The binder covered a helical surface of prefoldin subunit 4 from Trichuris, where exposed hydrophobic side chains lay beside a largely acidic stretch. It was a 124-residue nanobody, numbered here sequentially along its chain. All structures and binding effects were computed estimates that only experiments could confirm.

Target: MTNTDGTAKDVPVSQDQCKTICRFAVLNTRHTAAKVEREVIAQALSNARVASGELLLIDDDSPNPWVRHGEVFVEMSSEDAAVAVNAIEEDLEGQLDAVDKQLDSSKCEMQKLRELLKHDFGDHIALEE

Starting nanobody: QVQLQESGGGLVQPGGSLRLSCAASGRILFVKRMGWFRQAPGKGREFVASISYDGDSTDYTDSVKGRFTISRDNAKNTMYLQMNNLKPEDTATYYCARYVRARPSTSVDDVDHWGQGTQVTVSS

The predicted pose of the binder on its target:
Amino acid sequence: MTNTDGTAKDVPVSQDQCKTICRFAVLNTRHTAAKVEREVIAQALSNARVASGELLLIDDDSPNPWVRHGEVFVEMSSEDAAVAVNAIEEDLEGQLDAVDKQLDSSKCEMQKLRELLKHDFGDHIALEE
Amino acid sequence: QVQLQESGGGLVQPGGSLRLSCAASGRILFVKRMGWFRQAPGKGREFVASISYDGDSTDYTDSVKGRFTISRDNAKNTMYLQMNNLKPEDTATYYCARYVRARPSTSVDDVDHWGQGTQVTVSS
Repeated sequence: MTNTDGTAKDVPVSQDQCKTICRFAVLNTRHTAAKVEREVIAQALSNARVASGELLLIDDDSPNPWVRHGEVFVEMSSEDAAVAVNAIEEDLEGQLDAVDKQLDSSKCEMQKLRELLKHDFGDHIALEE
Repeated sequence: QVQLQESGGGLVQPGGSLRLSCAASGRILFVKRMGWFRQAPGKGREFVASISYDGDSTDYTDSVKGRFTISRDNAKNTMYLQMNNLKPEDTATYYCARYVRARPSTSVDDVDHWGQGTQVTVSS
């Protein structure tokens, strides 16, 4: 299909084209939500790494740290805290990797769908991002 | 303050074996992914091997796979590199490394603490 100009009036949108538009919209919503989730995970990872660094600097005479587990804090030795924080970092690194893979996958599929829709509709369609 | 100390280097003939050790000054320093890098004269530091805190994830550069084995003993705050079937190209200063991140990496930029290094020389 090489002529997309003026098609909005004379060419009906096929069932497959509707599915493509809907798929793009769903992917765009998920992609946007994943970007926000990525920011939250990245900030939590940064905070955990700061905590890990601070634990290296605690002297033997310091009071035991309190470590966050969900919505509560638990007192533990600096050594146990370091192990706990390292486990949190590993989990967050895994979550960040999973979100990045999701973002790459949805970006790639959205690019393919964008090219299909641009080919079919030309200037008569506006796609976000 | 924060110290990683390597030992076990030396002079060995090709085909020989050495076991390197890296002792950490305290447990908190050792609660991370640990690894070995090496530096031949006139070259940059290159990744050799790494191991996760729990020991379940190991990674090796291709040139040492099957010959080198990384391990750790968290009760002793000590990491090891068993080097078998040594070759002249293995000649380098070997450095103990502590990673910032838990996941595998071959980049020197992900290392926040280095040991002083131990010399391994494989003479023909």

At the outset, the binder's CDR1 loop lay against target Leu55, Leu56 and the Ser78–Val83 segment, while CDR3 met target Glu90, Glu93 and Asp97. Each round mutated the baseline, the best design up to that point.

## Round 1: R98E+R101N

R98E+R101N, both in CDR3, was predicted to bind far worse. Binder Arg98 had only grazed target Leu56, and Arg101 had sat near the like-charged target Arg49. The variant could not be placed reliably. Removing positive charge opposite an acidic surface may have outweighed any relief of repulsion.

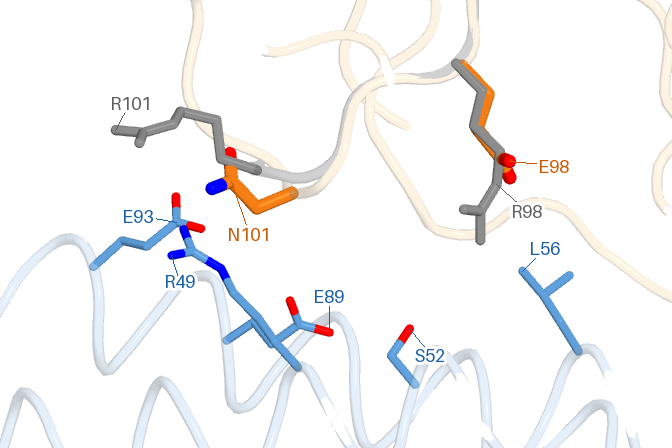
R101N and R98E overlaid on the earlier pose near target Arg49, Leu56 and Glu93, with old side chains gray, new ones orange and target residues blue. Throughout, dashed lines are the polar contacts of just the one model drawn; the text follows the consensus of the predictions, so the two can differ.

## Round 2: R27P+Y53N

R27P+Y53N was predicted to be harmful. In CDR1, Arg27 had formed a salt bridge with target Glu79; in CDR2, Tyr53 had rested on target Val83. No dependable pose emerged, so the cost could not be traced to the rigid proline or the smaller asparagine.

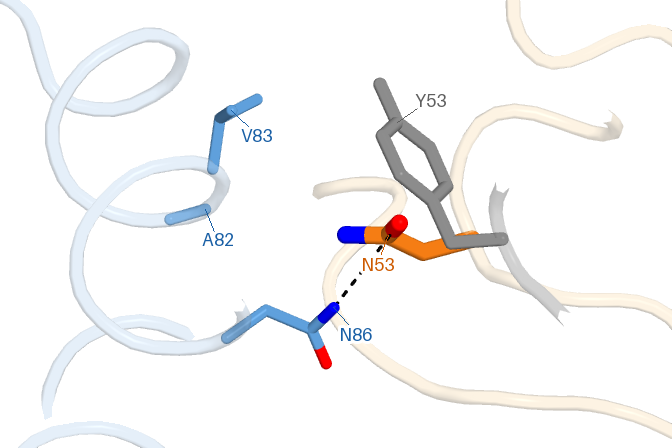
Y53N beside target Ala82, Val83 and Asn86.

## Round 3: Y53L+R98K

With Y53L+R98K, the nanobody was predicted to bind more weakly. Binder Leu53 kept target Val83 and added Ala82 and Asn86, while Lys98 made no lasting contact. Binder Arg101 gained a salt bridge to target Asp97, but Ile28 left target Leu55 and Ser78. Looser CDR1 packing may have offset the gains.

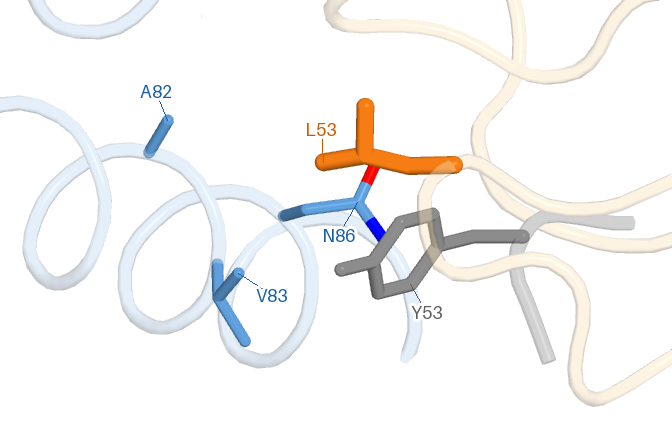
Y53L with target Ala82, Val83 and Asn86.

## Round 4: I28T+Y99L+A102P

I28T+Y99L+A102P was predicted to be very harmful. Binder Ile28 had nestled among target Leu55, Leu56, Ser78, Glu79 and Ala82, whereas Tyr99 had no stable contact. Binder Ala102 had hydrogen-bonded through its backbone to target Glu93. The new pose was uncertain, but threonine offers less nonpolar surface and proline lacks a backbone NH.

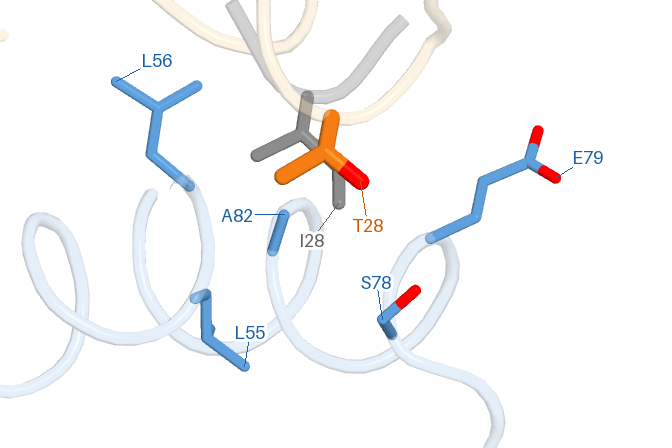
I28T among target Leu55, Leu56, Ser78, Glu79 and Ala82.

## Round 5: I28H+R101F+R103K

The I28H+R101F+R103K variant was predicted to bind much more weakly and had no reliable pose. Histidine put a polar ring at the binder position facing the target leucines. Binder Arg103 had paired with target Asp97 and lain along Glu93; lysine kept the charge but lacked the broad guanidinium group. The separate effects remained unresolved.

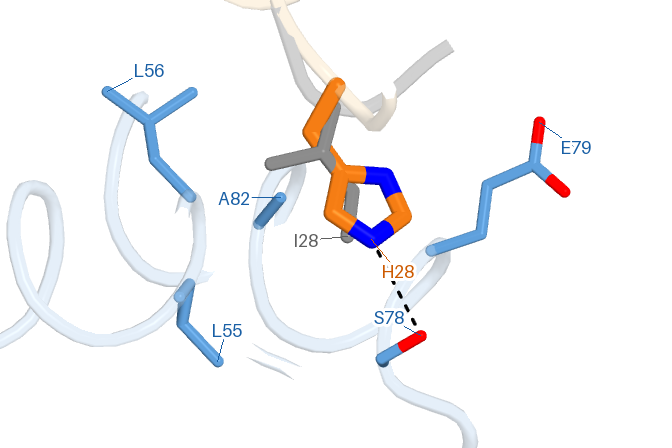
I28H facing target Leu55, Leu56 and Ala82.

## Round 6: R27N+A102H+R103N

Much worse binding was predicted for R27N+A102H+R103N. It removed the arginines that had paired with target Glu79 and Asp97, and placed a ring where the binder's alanine had touched target Glu90. Lost charge pairing or crowding could have contributed, though no trustworthy pose was available to tell.

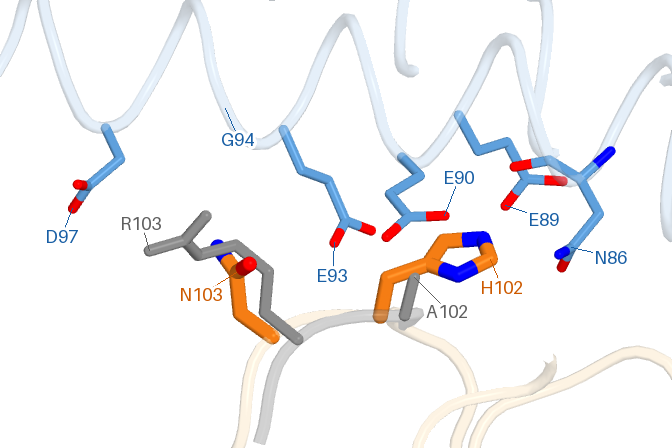
A102H and R103N near target Glu90, Glu93 and Asp97.

## Round 7: I28Y+K32Y+R101N

I28Y+K32Y+R101N was also predicted to bind far worse, and its placement was unresolved. Binder Lys32 had hydrogen-bonded to target Ser52 and formed a salt bridge with Glu89, which tyrosine could not reproduce. The other tyrosine may have been too bulky for the site of binder Ile28.

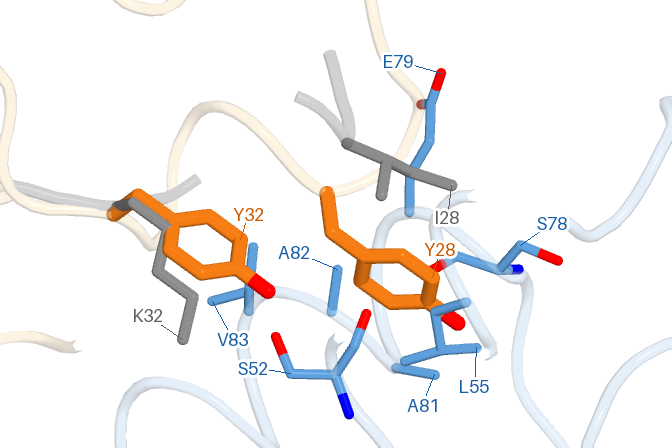
I28Y and K32Y overlaid on the earlier pose near target Ser52, Leu55 and Ala82.

## Round 8: I28V+L29R

I28V+L29R was predicted to be strongly harmful. Both original binder residues had leaned on target Leu56. No convincing pose remained, plausibly because one side chain was shortened and the other became charged opposite a hydrophobic patch.

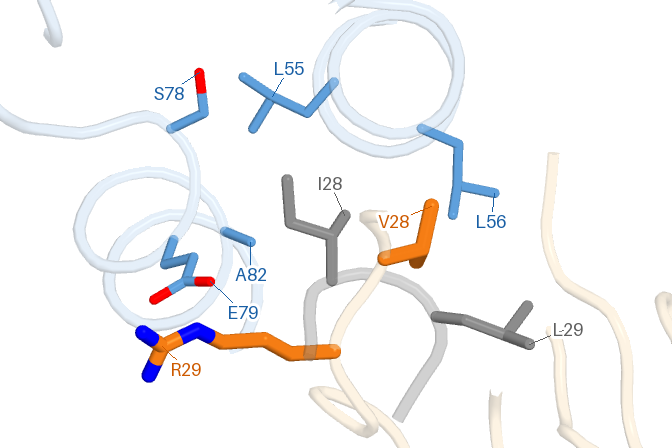
I28V and L29R overlaid on the earlier pose near target Leu55 and Leu56.

## Round 9: L29H+K32N+A102T

For L29H+K32N+A102T, predicted binding was far weaker, with no dependable pose. Histidine was a more polar partner for target Leu56, asparagine could not retain the salt bridge to target Glu89, and threonine added a branch near target Glu90. Any of these might have mattered, and the starting design remained the baseline.

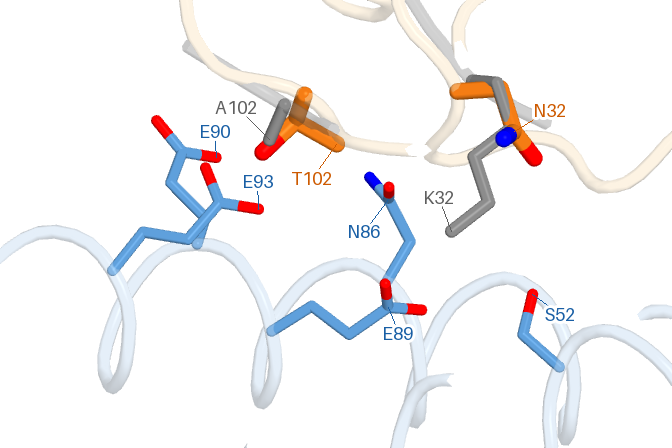
A102T and K32N overlaid on the earlier pose near target Ser52, Glu89 and Glu90.

## Round 10: L29F+A102L

L29F+A102L was predicted to bind more tightly and became the baseline. Binder Phe29 stayed on target Leu56. Binder Leu102 extended the alanine's packing from target Glu90 to Asn86 and Glu89, keeping the backbone bond to Glu93. Binder Val31 and Lys32 gained hydrogen bonds to target Asn86, as did Tyr53 to Glu79, while Arg101 no longer lay close to target Arg49. Fuller nonpolar packing probably helped, although neither mutation was tested alone.

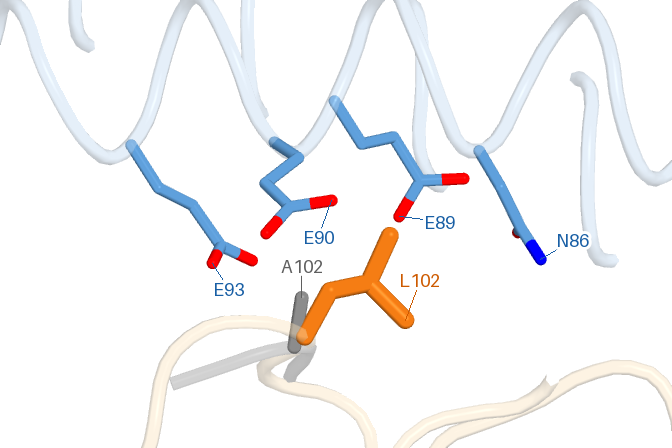
A102L against target Asn86, Glu89, Glu90 and Glu93.

## Round 11: L102Y+R103W

L102Y+R103W was predicted to bind far more weakly than the new baseline. Binder Arg103 had lain along target Glu90, Glu93 and Gly94 and paired with Asp97. The variant could not be positioned with confidence. Adjacent aromatic rings may have crowded the helix, and tryptophan could not supply the salt bridge.

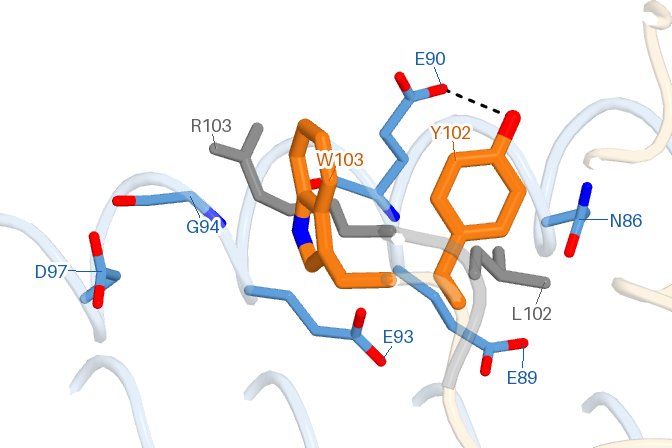
L102Y and R103W near target Glu90, Glu93 and Asp97.

## Round 12: I28N+V100W+L102N

I28N+V100W+L102N was predicted to bind worse. Binder Asn28 added hydrogen bonds to target Ser78 and the Leu55 backbone, and Trp100 touched target Arg49 as valine had. Binder Asn102 hydrogen-bonded to target Asn86 but lost the packing on Glu89. The bond from binder Lys32 to target Ser52 and the salt bridge from Arg101 to target Asp97 disappeared. The new polar contacts apparently did not repay the losses.

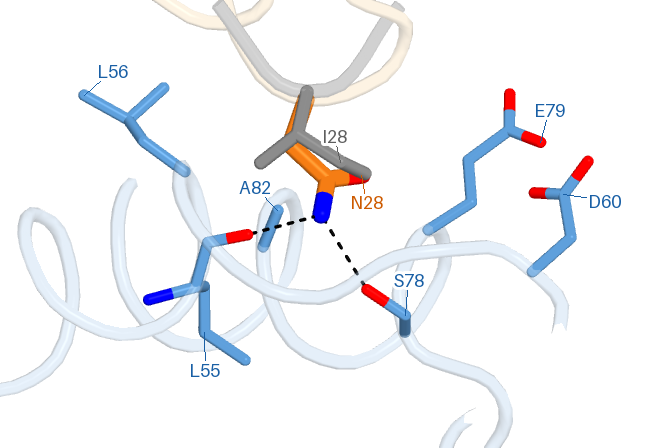
I28N beside target Leu55, Leu56 and Ser78.

## Round 13: R101L+L102F

The pair R101L+L102F was predicted to be severely harmful and gave no reliable pose. In this baseline, binder Arg101 had rested on target Glu93 and paired with Asp97. Leucine removed that charge, while the neighboring phenylalanine may have fitted the helix poorly.

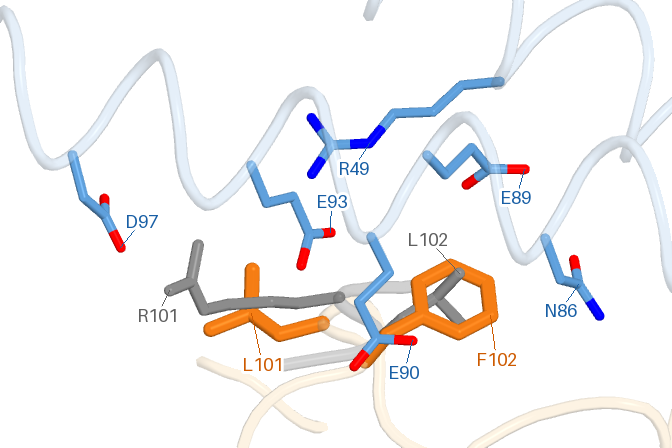
L102F and R101L near target Glu89, Glu93 and Asp97.

## Round 14: I28V+R101N+L102T

Weaker binding was predicted for I28V+R101N+L102T. Binder Val28 lost touch with target Glu79, and Asn101 gave up the salt bridge to Asp97, only brushing Arg49 and Glu93. Binder Thr102 gained a hydrogen bond to target Glu93 but left Asn86, which also lost its bonds to binder Val31 and Lys32. The shorter side chains seemed to cover the surface less well.

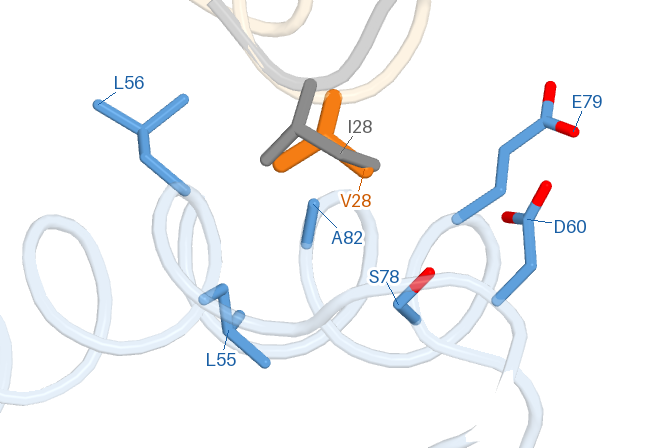
I28V beside target Leu55, Leu56, Ser78 and Glu79.

## Round 15: G26N+R27Y+V108E

G26N+R27Y+V108E was predicted to be helpful and was carried forward as the baseline. Binder Asn26 reached target Leu56, where glycine had made no lasting contact. Binder Tyr27 packed against target Glu79 without the former salt bridge, and position 108 in CDR3 still had no stable contact. Binder Ile28 picked up target Ala82 and Tyr53 settled on Asn86, losing its bond to Glu79, while Val31 left Ala82 and Val83. Wider coverage of the leucine patch may explain the gain, but no single mutation could be credited.

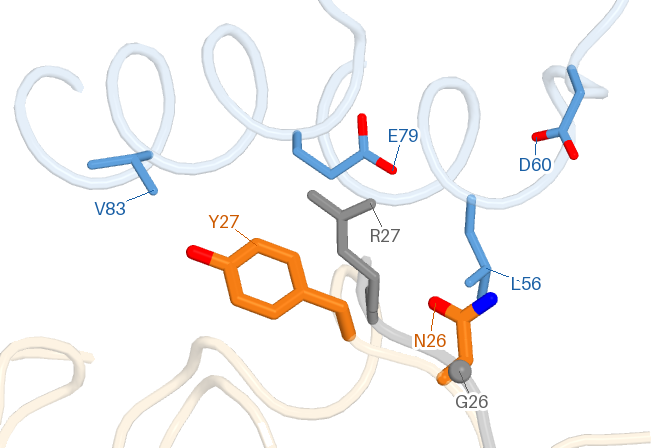
R27Y and G26N near target Leu56 and Glu79.

## Round 16: I28L+Y53F

I28L+Y53F was predicted to bind more weakly, leaving the baseline unchanged. Binder Leu28 kept target Ser78 and Glu79 but lost Leu55, Leu56 and Ala82. Binder Phe53 left target Asn86 and merely grazed Val83. Although both mutations were conservative, isoleucine's branching and tyrosine's hydroxyl may each have supported the fit.

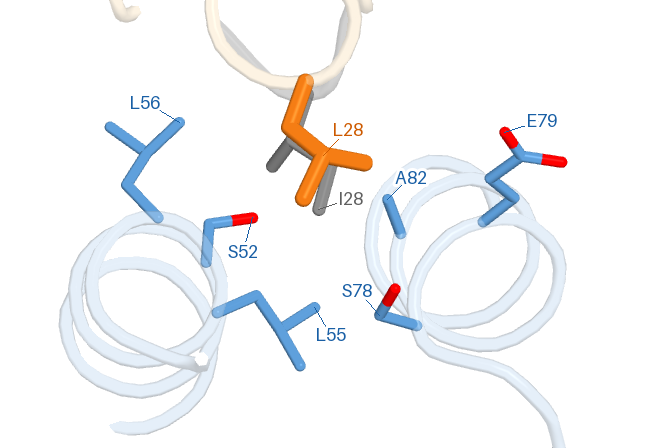
I28L near target Leu55, Leu56, Ser78 and Glu79.

## Final design and target preferences

The best design came from round 15 and carried G26N+R27Y+L29F+A102L+V108E. It was predicted to bind far better than the starting nanobody, with moderate confidence in the modelled interface.

Final nanobody: QVQLQESGGGLVQPGGSLRLSCAASNYIFFVKRMGWFRQAPGKGREFVASISYDGDSTDYTDSVKGRFTISRDNAKNTMYLQMNNLKPEDTATYYCARYVRLRPSTSEDDVDHWGQGTQVTVSS

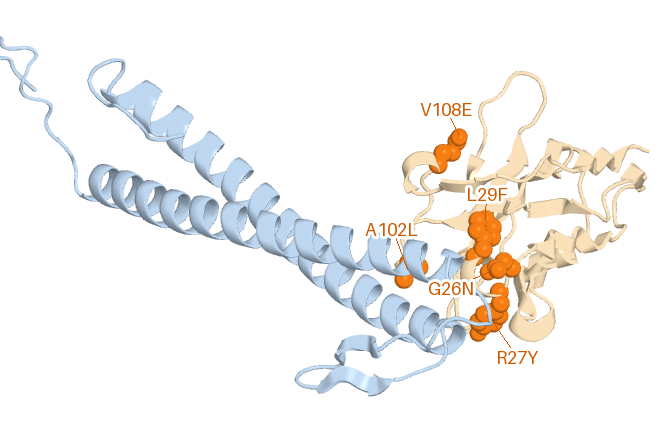
The final complex, with the target pale blue, the binder pale orange and side chains that differ from the start as orange spheres.

At target Leu55 and Leu56, the predictions favored close nonpolar packing from binder Ile28 and Phe29, with Asn26 and framework Val2 also touching Leu56. Every variant that replaced Ile28 fared worse, although each carried other mutations. Target Glu79 accepted packing from binder Tyr27 without a salt bridge.

Along the acidic helix, the predictions favored binder Lys32 opposite target Glu89, with Arg101 and Arg103 opposite Asp97. Leucine suited binder position 102, covering target Asn86, Glu89 and Glu90 while its backbone bonded to Glu93. Target Asn86 also took hydrogen bonds from binder Val31 and Lys32 and packing from Tyr53.

The predictions argued against removing those positive charges, replacing Tyr53, putting polar side chains at binder positions 28 and 29, or placing a ring at 102. Because mutations were always tested in combination, these preferences remained inferences.